Substitutions in a nanobody against a YCII-related domain-containing protein

The target was a YCII-related domain-containing protein from Bacillales: MKTYVAFLSMLDEEKSAQFRGEHLAYLEQMNKDGHIFAYGRFQDGSGGMVIYQAETLDEAKGYATADPFIKKGARKLDIKEWAMTPGAVQ

The starting nanobody, numbered sequentially like the target, was: EVQLVESGGGLVQPGGSLTLSCAASGFTVGDPYMAWYRQAPGKKRELVAGIISLGYPHYMDSVKGRFTISRDNAKNSVYLQMNSLRAEDTAVYYCARRVPPFGSRFGIYISWGQGTLVTVSS

Folding the sequences together gives this model.
Amino acid sequence: MKTYVAFLSMLDEEKSAQFRGEHLAYLEQMNKDGHIFAYGRFQDGSGGMVIYQAETLDEAKGYATADPFIKKGARKLDIKEWAMTPGAVQ
Amino acid sequence: EVQLVESGGGLVQPGGSLTLSCAASGFTVGDPYMAWYRQAPGKKRELVAGIISLGYPHYMDSVKGRFTISRDNAKNSVYLQMNSLRAEDTAVYYCARRVPPFGSRFGIYISWGQGTLVTVSS
Repeated sequence: MKTYVAFLSMLDEEKSAQFRGEHLAYLEQMNKDGHIFAYGRFQDGSGGMVIYQAETLDEAKGYATADPFIKKGARKLDIKEWAMTPGAVQ
Repeated sequence: EVQLVESGGGLVQPGGSLTLSCAASGFTVGDPYMAWYRQAPGKKRELVAGIISLGYPHYMDSVKGRFTISRDNAKNSVYLQMNSLRAEDTAVYYCARRVPPFGSRFGIYISWGQGTLVTVSS
């Protein structure tokens, strides 16, 4: 199981507002299903980030592209495998 | 007891279609992440498609546009419609129920069916 960071950069503020509810519902369910390590928005309004757990980049892209923000063109997707080292804080 | 029983596999020519079915018992298919995996000879078992309870499907790039995952909560069943089949789609296909392991933030616990063989051959 690998860790993938999906950056969701702002493209369309109106679409972001329109689809925010569906986006959050999608992430909440993906998190309950064990596919998400963490997620959140950047406080400067530039976008947000979702950290997926997957076996491959293709699998992680499948998760990320199904996100309503990506499907509807509200955000731009950039996704990378992250060789995460867990921090000491629990 | 969680049980998953796949059916619908067989021999088909390239360009053909098949519908795989997965009958579930011991749980409600509408609640967990449900998925189809496949394993070709000499290859690792790989995710093909999945679906969350909200109905959002996931597809790997190799099958996107050709395969459709769906679920029927009344029949407690999951389906994989496979169109435009290719030789590289030849594999044993497994229905899977995926849940997070109890007490862990990492990993996935997977319940597997026994698999159904799909052979795409000219």

All structures and binding outcomes described here were computed, and none was measured.

1. The first mutant changed binder Arg105 to Glu and Gly107 to Asn in CDR3. Arg105 had hydrogen-bonded to the backbone of target Phe37, and Gly107 had grazed target Gln53. The sequence containing both substitutions was predicted to bind far more loosely, so the start remained the working design. No reliable pose emerged, leaving the effect of the charge reversal inseparable from that of losing a flexible glycine.

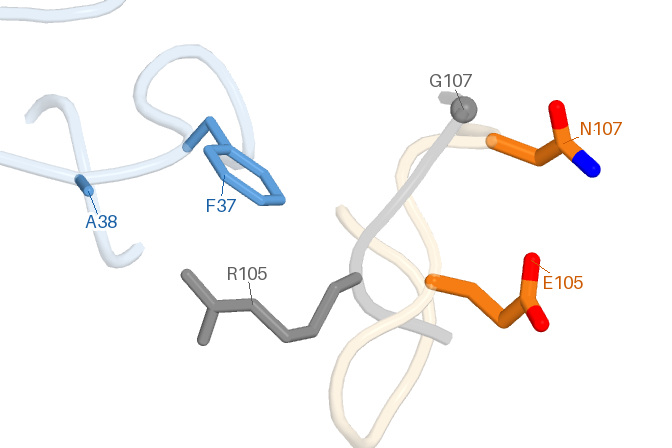
Arg105 to Glu and Gly107 to Asn, laid onto the earlier pose, with old side chains gray, new ones orange and target Phe37 and Ala38 blue. Here and below, any dashes link polar atoms that lie close in one sampled model; only those that persist from model to model count as bonds in the text.

2. In CDR2, Ile52 to Phe was paired with His58 to Lys. Ile52 had rested against target Tyr26 and Gln29, while His58 had hydrogen-bonded to target Tyr26 and touched Met30, Gly62 and Tyr63. Bearing these substitutions, the binder was computed to bind much less strongly. It could not be placed with confidence; added bulk or charge may have suited this largely uncharged patch poorly.

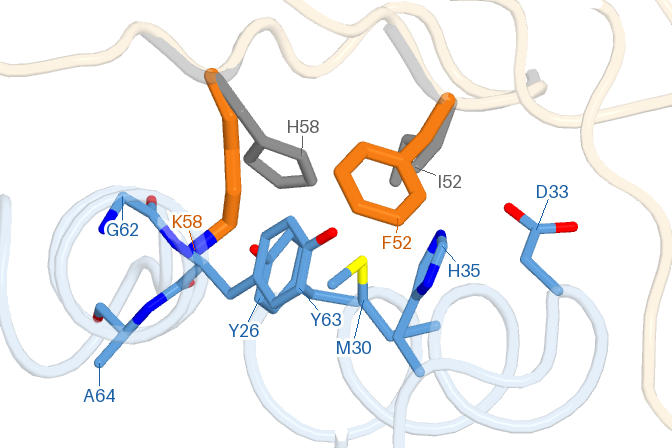
Ile52 to Phe and His58 to Lys, laid onto the earlier pose near target Tyr26, Met30 and Tyr63.

3. Pro57 to Phe and Ile108 to Ser replaced a proline that skimmed target Ala66 and a CDR3 isoleucine that lay against target Met1. This mutant was expected to bind less avidly than the working design. Its pose was uncertain, although losing either a rigid backbone or a nonpolar partner for methionine could have mattered.

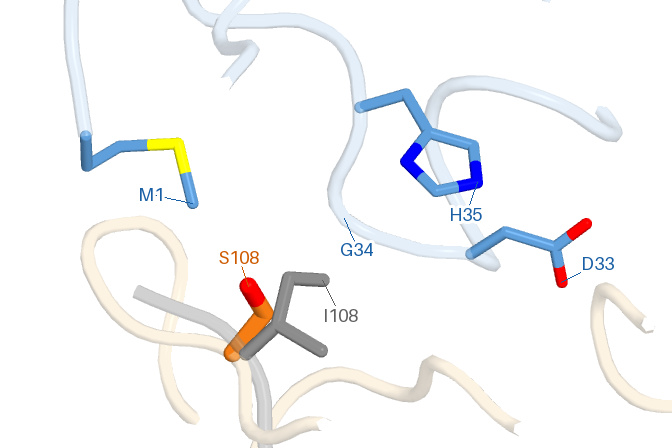
Ile108 to Ser, with target Met1, Asp33, Gly34 and His35.

4. Phe106 to Ile removed a CDR3 ring that had leaned on target Phe37 and Met84. The predicted outcome for engagement of the target was essentially no change, and Phe106 was retained. Isoleucine still reached Phe37 but not Met84, suggesting that an aliphatic side chain could provide most of the useful hydrophobic contact.

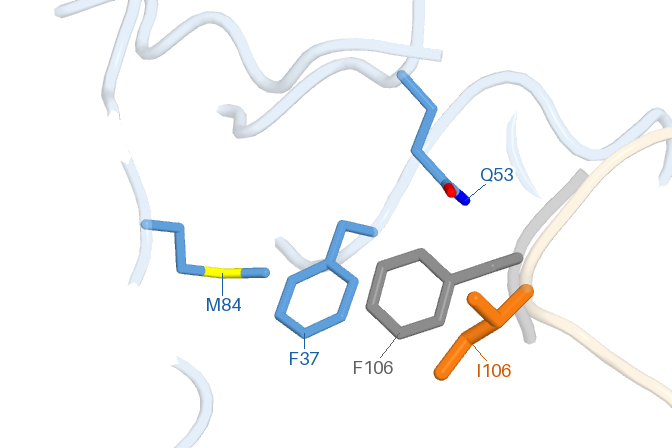
Phe106 to Ile, with target Phe37, Gln53 and Met84.

5. Asp31 to Pro in CDR1 came with Tyr59 to Thr in CDR2. The old residues had only brushed target Gln29 and Gly62, respectively. Modelling suggested that the pair severely hindered recognition of the target. No dependable pose was found, and such light contacts did not explain the loss; a change in the binder's own loop shape was one possibility.

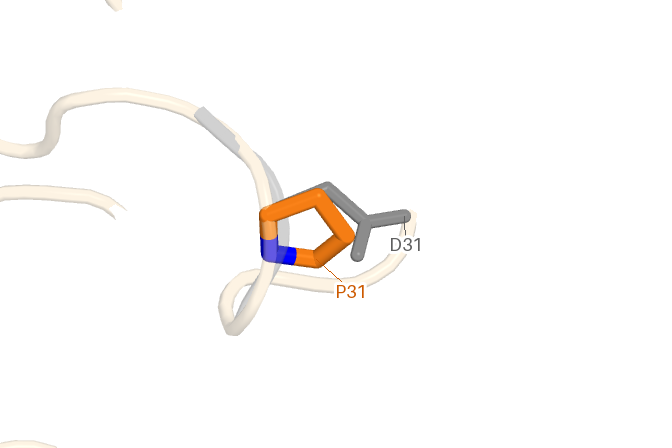
Asp31 to Pro, laid onto the earlier pose, with no target residue near enough to draw.

6. His58 to Ile replaced the histidine that hydrogen-bonded to target Tyr26 and met Met30, Gly62 and Tyr63. In silico, affinity improved, and this mutant became the working design. Ile58 sat against target Glu59, Gly62 and Tyr63, while binder Tyr33 gained packing and a hydrogen bond with Glu59. A better joint fit of these binder residues along the target helix may have outweighed the lost bond to Tyr26.

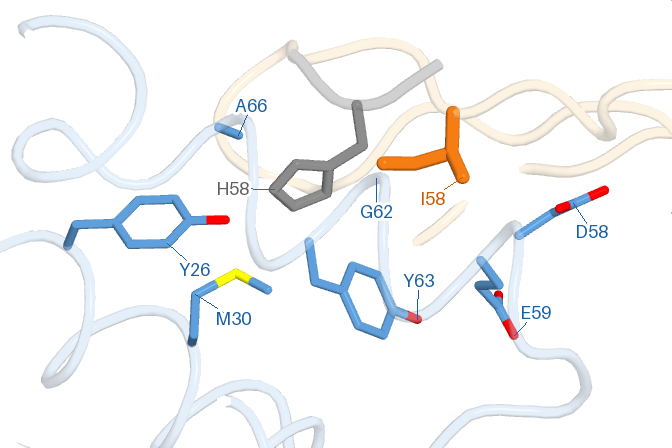
His58 to Ile, with target Tyr26, Met30, Glu59, Gly62 and Tyr63.

7. Tyr56 to Phe took the hydroxyl from a CDR2 ring lying against target Tyr26 and Ala66. The sequence containing Phe56 was predicted to bind more loosely. The ring kept the same partners, so the contacts did not account for the decline, though the hydroxyl may have suited the polar surroundings of nearby target Lys71.

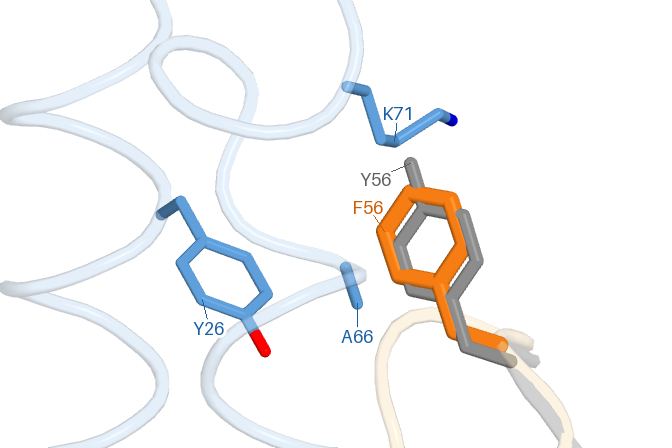
Tyr56 to Phe, with target Tyr26, Ala66 and Lys71.

8. Ile52 to Thr accompanied Ile58 to His. Ile52 had by now settled against target Met30 and Tyr63, and Ile58 against target Glu59, Gly62 and Tyr63. With both substitutions, the binder was computed to bind far less strongly. It had no trustworthy pose despite differing from the start only by Thr52, which hinted that a smaller, polar residue served that position badly.

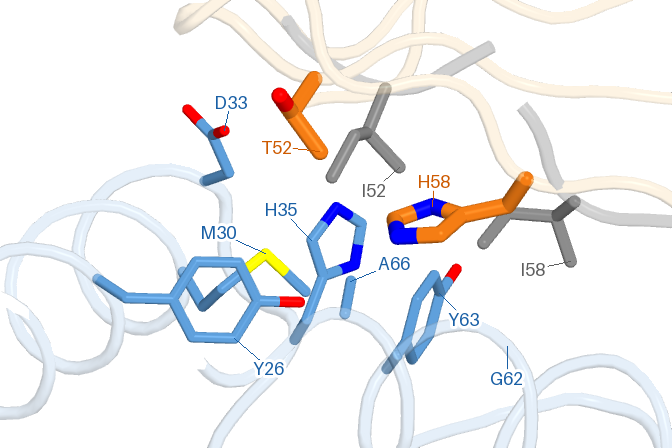
Ile52 to Thr and Ile58 to His, with target Tyr26, Met30, Gly62 and Tyr63.

9. CDR3 received Arg98 to Lys and Arg105 to Ser. Arg98 had formed salt bridges with target Glu55 and Glu59, and Arg105 had bonded to the backbone of target Phe37. The mutant was expected to bind more avidly than the working design, and both substitutions were carried forward. Lys98 kept the salt bridges, whereas Ser105 made no lasting contact. Binder Tyr56 reached target Lys71, and Ile58 left target Glu59. The bond to Phe37 thus appeared dispensable, but neither substitution could be credited alone.

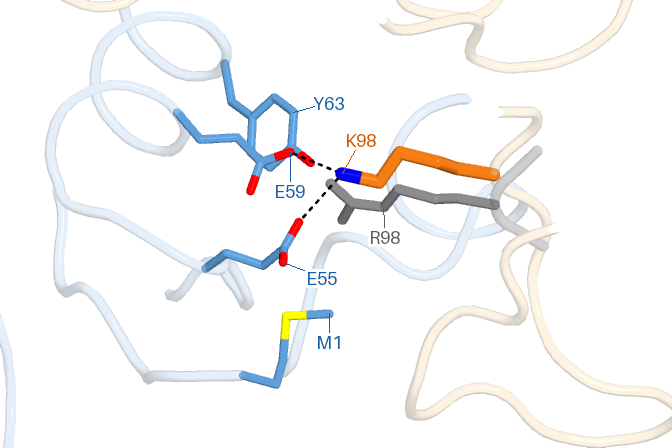
Arg98 to Lys, with target Met1, Glu55, Glu59 and Tyr63.

10. Ile58 to His was made alone, replacing a side chain that touched target Gly62 and Tyr63. The computed outcome for engagement was a large loss. Histidine kept those neighbours and added target Glu59, and CDR3 gained contacts with target Met1, Gly34 and Gln53, but binder Tyr56 parted from target Lys71. These changes did not readily explain the result; burying a polar ring may have been costly among these particular neighbours.

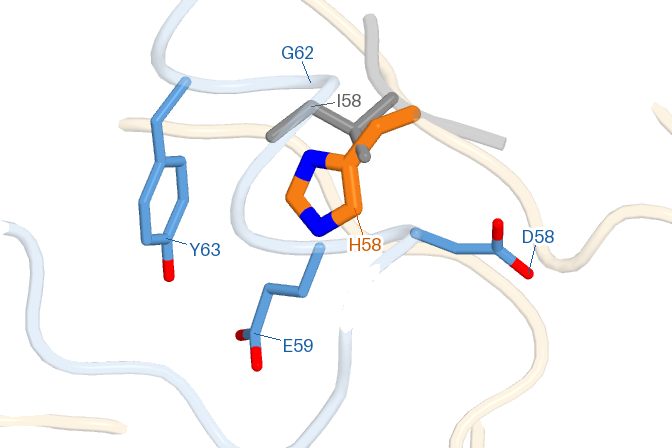
Ile58 to His, with target Asp58, Glu59, Gly62 and Tyr63.

11. Ile58 to His was combined with Phe106 to Arg. Ile58 had adjoined target Gly62 and Tyr63, and Phe106 had covered target Phe37 and Gln53. The model indicated that the pair greatly hindered recognition. His58 met target Glu59 and Gly62 but not Tyr63, and Arg106 scarcely reached the ring's former partners. Arginine seemed a poor substitute for a hydrophobic ring, although His58 alone had already brought a large predicted loss.

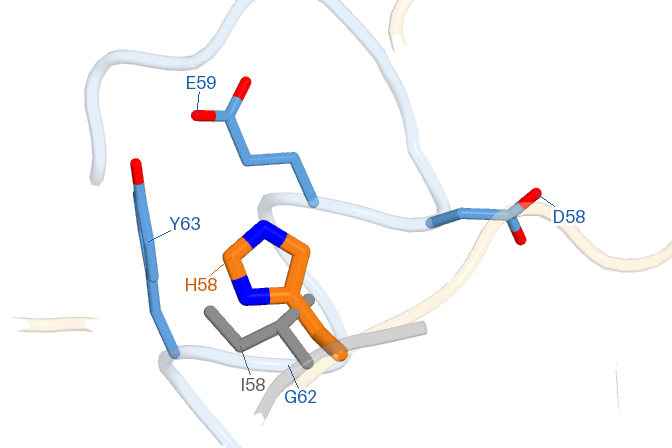
Ile58 to His, near target Asp58, Glu59, Gly62 and Tyr63.

12. Ile52 to Val and Tyr59 to Asp altered a residue seated on target Met30 and Tyr63 and another at the edge of target Asp58. In silico, affinity declined relative to the working design. Both positions kept their partners, while binder Phe106 gained target Met84 and Tyr56 lost target Lys71. Valine may have filled the space less completely, or the new aspartate may have been repelled by the acidic helix.

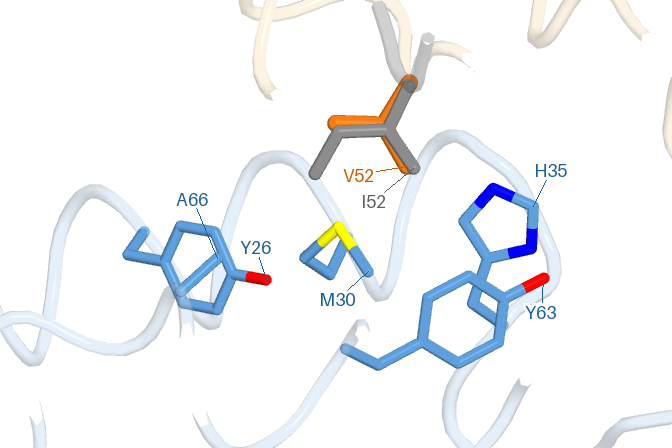
Ile52 to Val, with target Tyr26, Met30, His35 and Tyr63.

13. Ile58 to Leu was joined by Ile108 to Thr. The former isoleucine had contacted target Gly62 and Tyr63, and the latter target Met1. The resulting sequence was predicted to bind much more loosely. Leu58 retained the old contacts and added target Glu59, but Thr108 only grazed Met1. Weaker hydrophobic contact there was a plausible cause, though leucine's different branching could also have contributed.

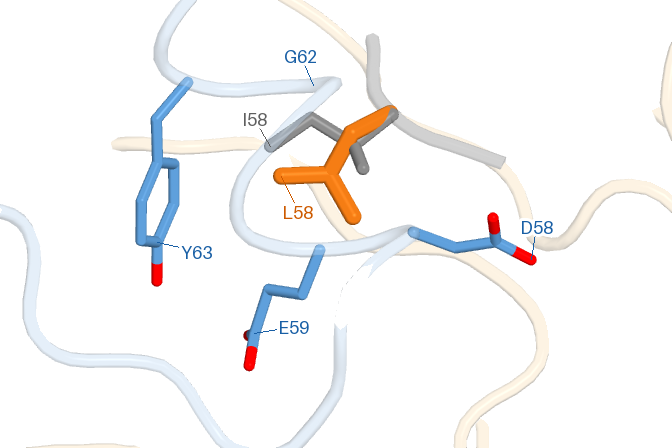
Ile58 to Leu, with target Asp58, Glu59, Gly62 and Tyr63.

14. Pro57 to Glu came with Ile58 to His. Pro57 had lacked a consistent target partner, while Ile58 had rested on target Gly62 and Tyr63. Bearing the pair, the binder was modelled as binding less strongly. The pose shifted: Glu57 skimmed target Ala66, and His58 hydrogen-bonded to target Tyr26 beside Met30, Gly62 and Tyr63. Binder Tyr33 exchanged target Glu59 and Tyr63 for Asp33, and binder Ile52 and Ser53 engaged target Gln29. The loss was milder than with His58 alone, perhaps because the shift gave histidine a polar partner.

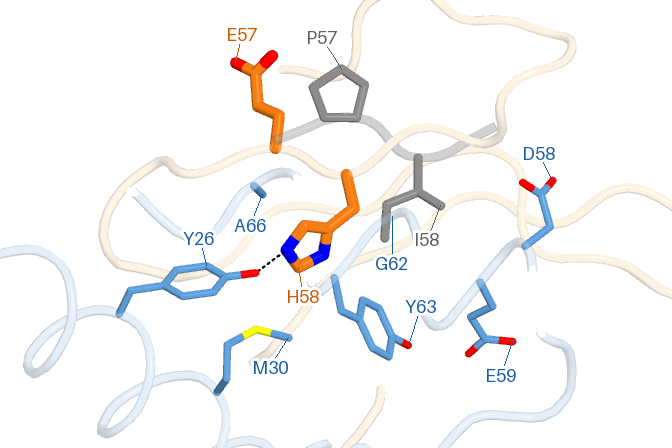
Pro57 to Glu and Ile58 to His, with target Tyr26, Met30, Gly62, Tyr63 and Ala66.

15. Tyr33 to Ser in CDR1 came with Ile58 to His. Tyr33 had lain against target His35, Glu59 and Tyr63, hydrogen-bonding to Glu59, and Ile58 had touched target Gly62 and Tyr63. This mutant was expected to bind more avidly and became the working design. Ser33 hydrogen-bonded to target His35, and His58 nestled against target Glu59 and Tyr63. Binder Tyr56 traded its packing against target Tyr26 and Lys71 for a hydrogen bond to Lys71, Pro100 reached target Gly34, and Ser105 made a backbone hydrogen bond to target Gln53. Since mutant 10 differed only in retaining Tyr33, serine made the difference in the presence of His58, possibly by relieving competition between the rings for the same surface.

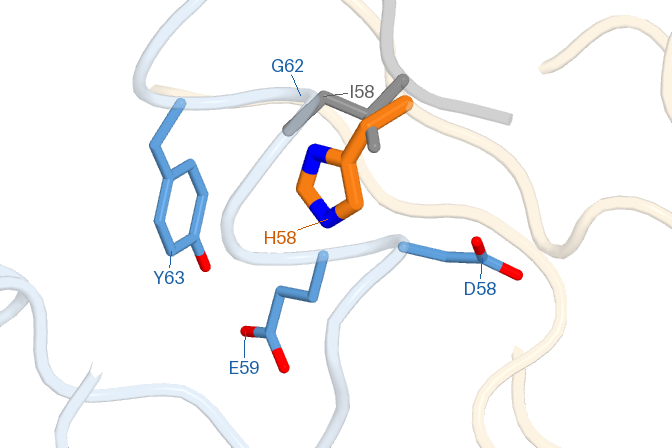
Ile58 to His, beside target Asp58, Glu59, Gly62 and Tyr63.

16. Ile108 to Asn and Ile110 to Met changed a residue lying over target Met1 and Gly34 and one that lightly met target Glu55. The predicted result for engagement was a large loss. Neither new side chain held a stable contact, and binder Ser105 lost its bond to target Gln53. A polar amide probably could not replace the hydrophobic surface of Ile108, although Met110 was not tested separately.

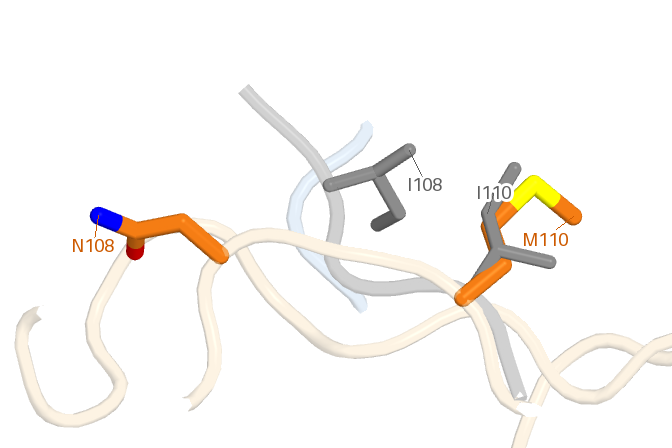
Ile108 to Asn and Ile110 to Met, with the old binder laid onto the new pose and no target residue near enough to draw.

17. Ile52 to Asp was paired with Ser105 to Lys. Ile52 had fitted against target Tyr26, Met30 and Tyr63, and Ser105 had made the backbone bond to target Gln53. Modelling suggested that these substitutions strongly hindered recognition. Asp52 retained only Met30 and lay near the like charge of target Asp33, while Lys105 hardly touched Gln53. Binder Ser53 gained a backbone bond to Asp33, and Tyr56 returned to target Tyr26 but lost its bond to Lys71. A carboxylate on a hydrophobic patch beside another acid was a likely liability, though Lys105 may have shared the blame.

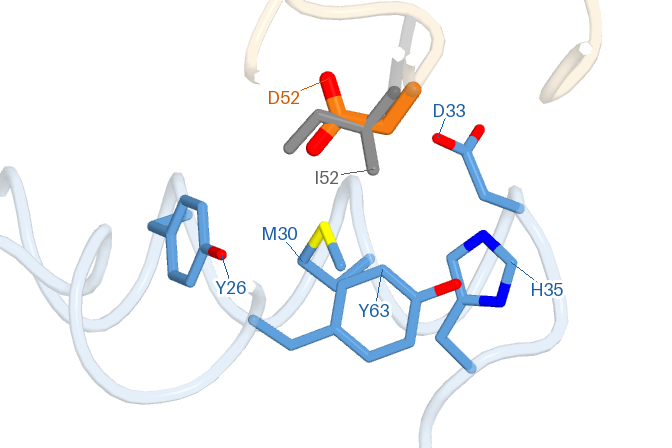
Ile52 to Asp, with target Tyr26, Met30, Asp33 and Tyr63.

18. Tyr59 to Arg and Ile108 to Thr replaced a tyrosine in glancing contact with target Asp58 and the isoleucine covering target Met1 and Gly34. In silico, affinity fell below that of the working design. Arg59 remained marginal despite its complementary charge, and Thr108 kept only a faint contact with Met1. As in mutant 13, reduced nonpolar contact was a reasonable but unproven explanation.

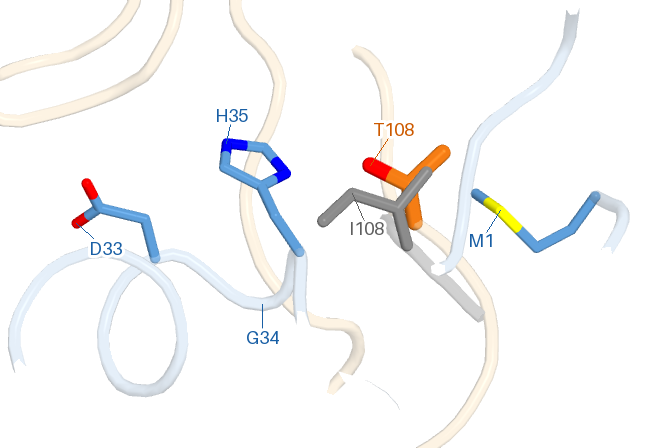
Ile108 to Thr, with target Met1, Asp33, Gly34 and His35.

19. Lys98 to Arg accompanied Ser105 to Pro. Lys98 had formed salt bridges with target Glu55 and Glu59, and Ser105 a backbone bond with target Gln53. The sequence containing both was predicted to bind far more loosely. Those interactions survived, while binder Ile52 exchanged target Tyr26 for His35 and Ile108 lost target Gly34. The contacts scarcely explained so large a decline; arginine's bulk or proline's rigidity may have strained CDR3.

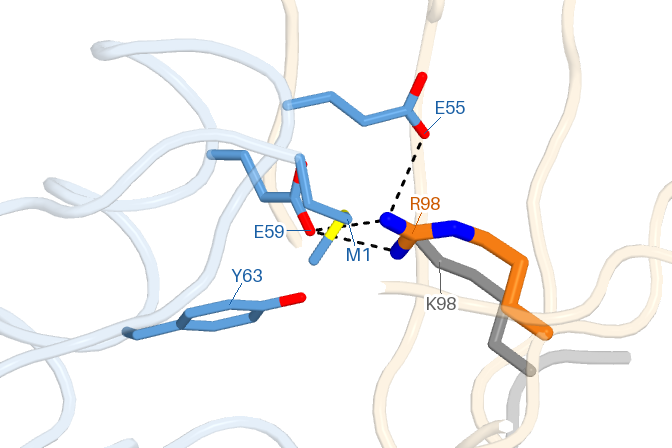
Lys98 to Arg, with target Met1, Glu55, Glu59 and Tyr63.

The best design overall was mutant 15, which had a confidently modelled interface and was predicted to bind far better than the start. It carried Tyr33 to Ser, Arg98 to Lys and Arg105 to Ser, with position 58 restored to histidine.

Its sequence was: EVQLVESGGGLVQPGGSLTLSCAASGFTVGDPSMAWYRQAPGKKRELVAGIISLGYPHYMDSVKGRFTISRDNAKNSVYLQMNSLRAEDTAVYYCARKVPPFGSSFGIYISWGQGTLVTVSS

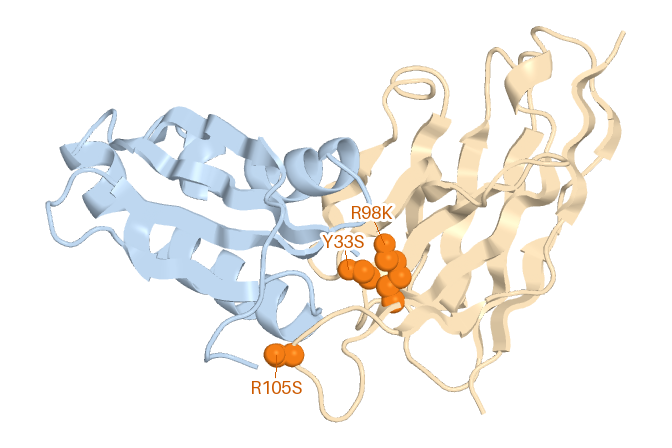
The whole final complex, with the target pale blue, the binder pale orange and the side chains that differ from the start as orange spheres.

The predictions favored a binder that met this target with hydrophobic side chains in both CDR2 and CDR3. Binder Ile52 covered target Tyr26, Met30 and Tyr63, and Ile108 covered target Met1 and Gly34. Every mutant that altered either isoleucine fared worse, though each also carried another substitution. Position 106, facing target Phe37, accepted Phe or Ile about equally in the starting background.

Around these contacts, the predictions favored a positive charge at binder position 98 for target Glu55 and Glu59, best supplied by Lys98 together with Ser105, whose backbone bonded to target Gln53. Tyrosine was preferred to phenylalanine at position 56, near target Lys71. Binder positions 33 and 58 were best chosen together: Tyr33 went better with Ile58, whereas His58 did best with a small Ser33 bonded to target His35. The changes to avoid, on this evidence, were polar or charged replacements for Ile52 and Ile108, removal of the Tyr56 hydroxyl, and the pairing of His58 with Tyr33, with some caution also warranted over new prolines at positions 31 and 105.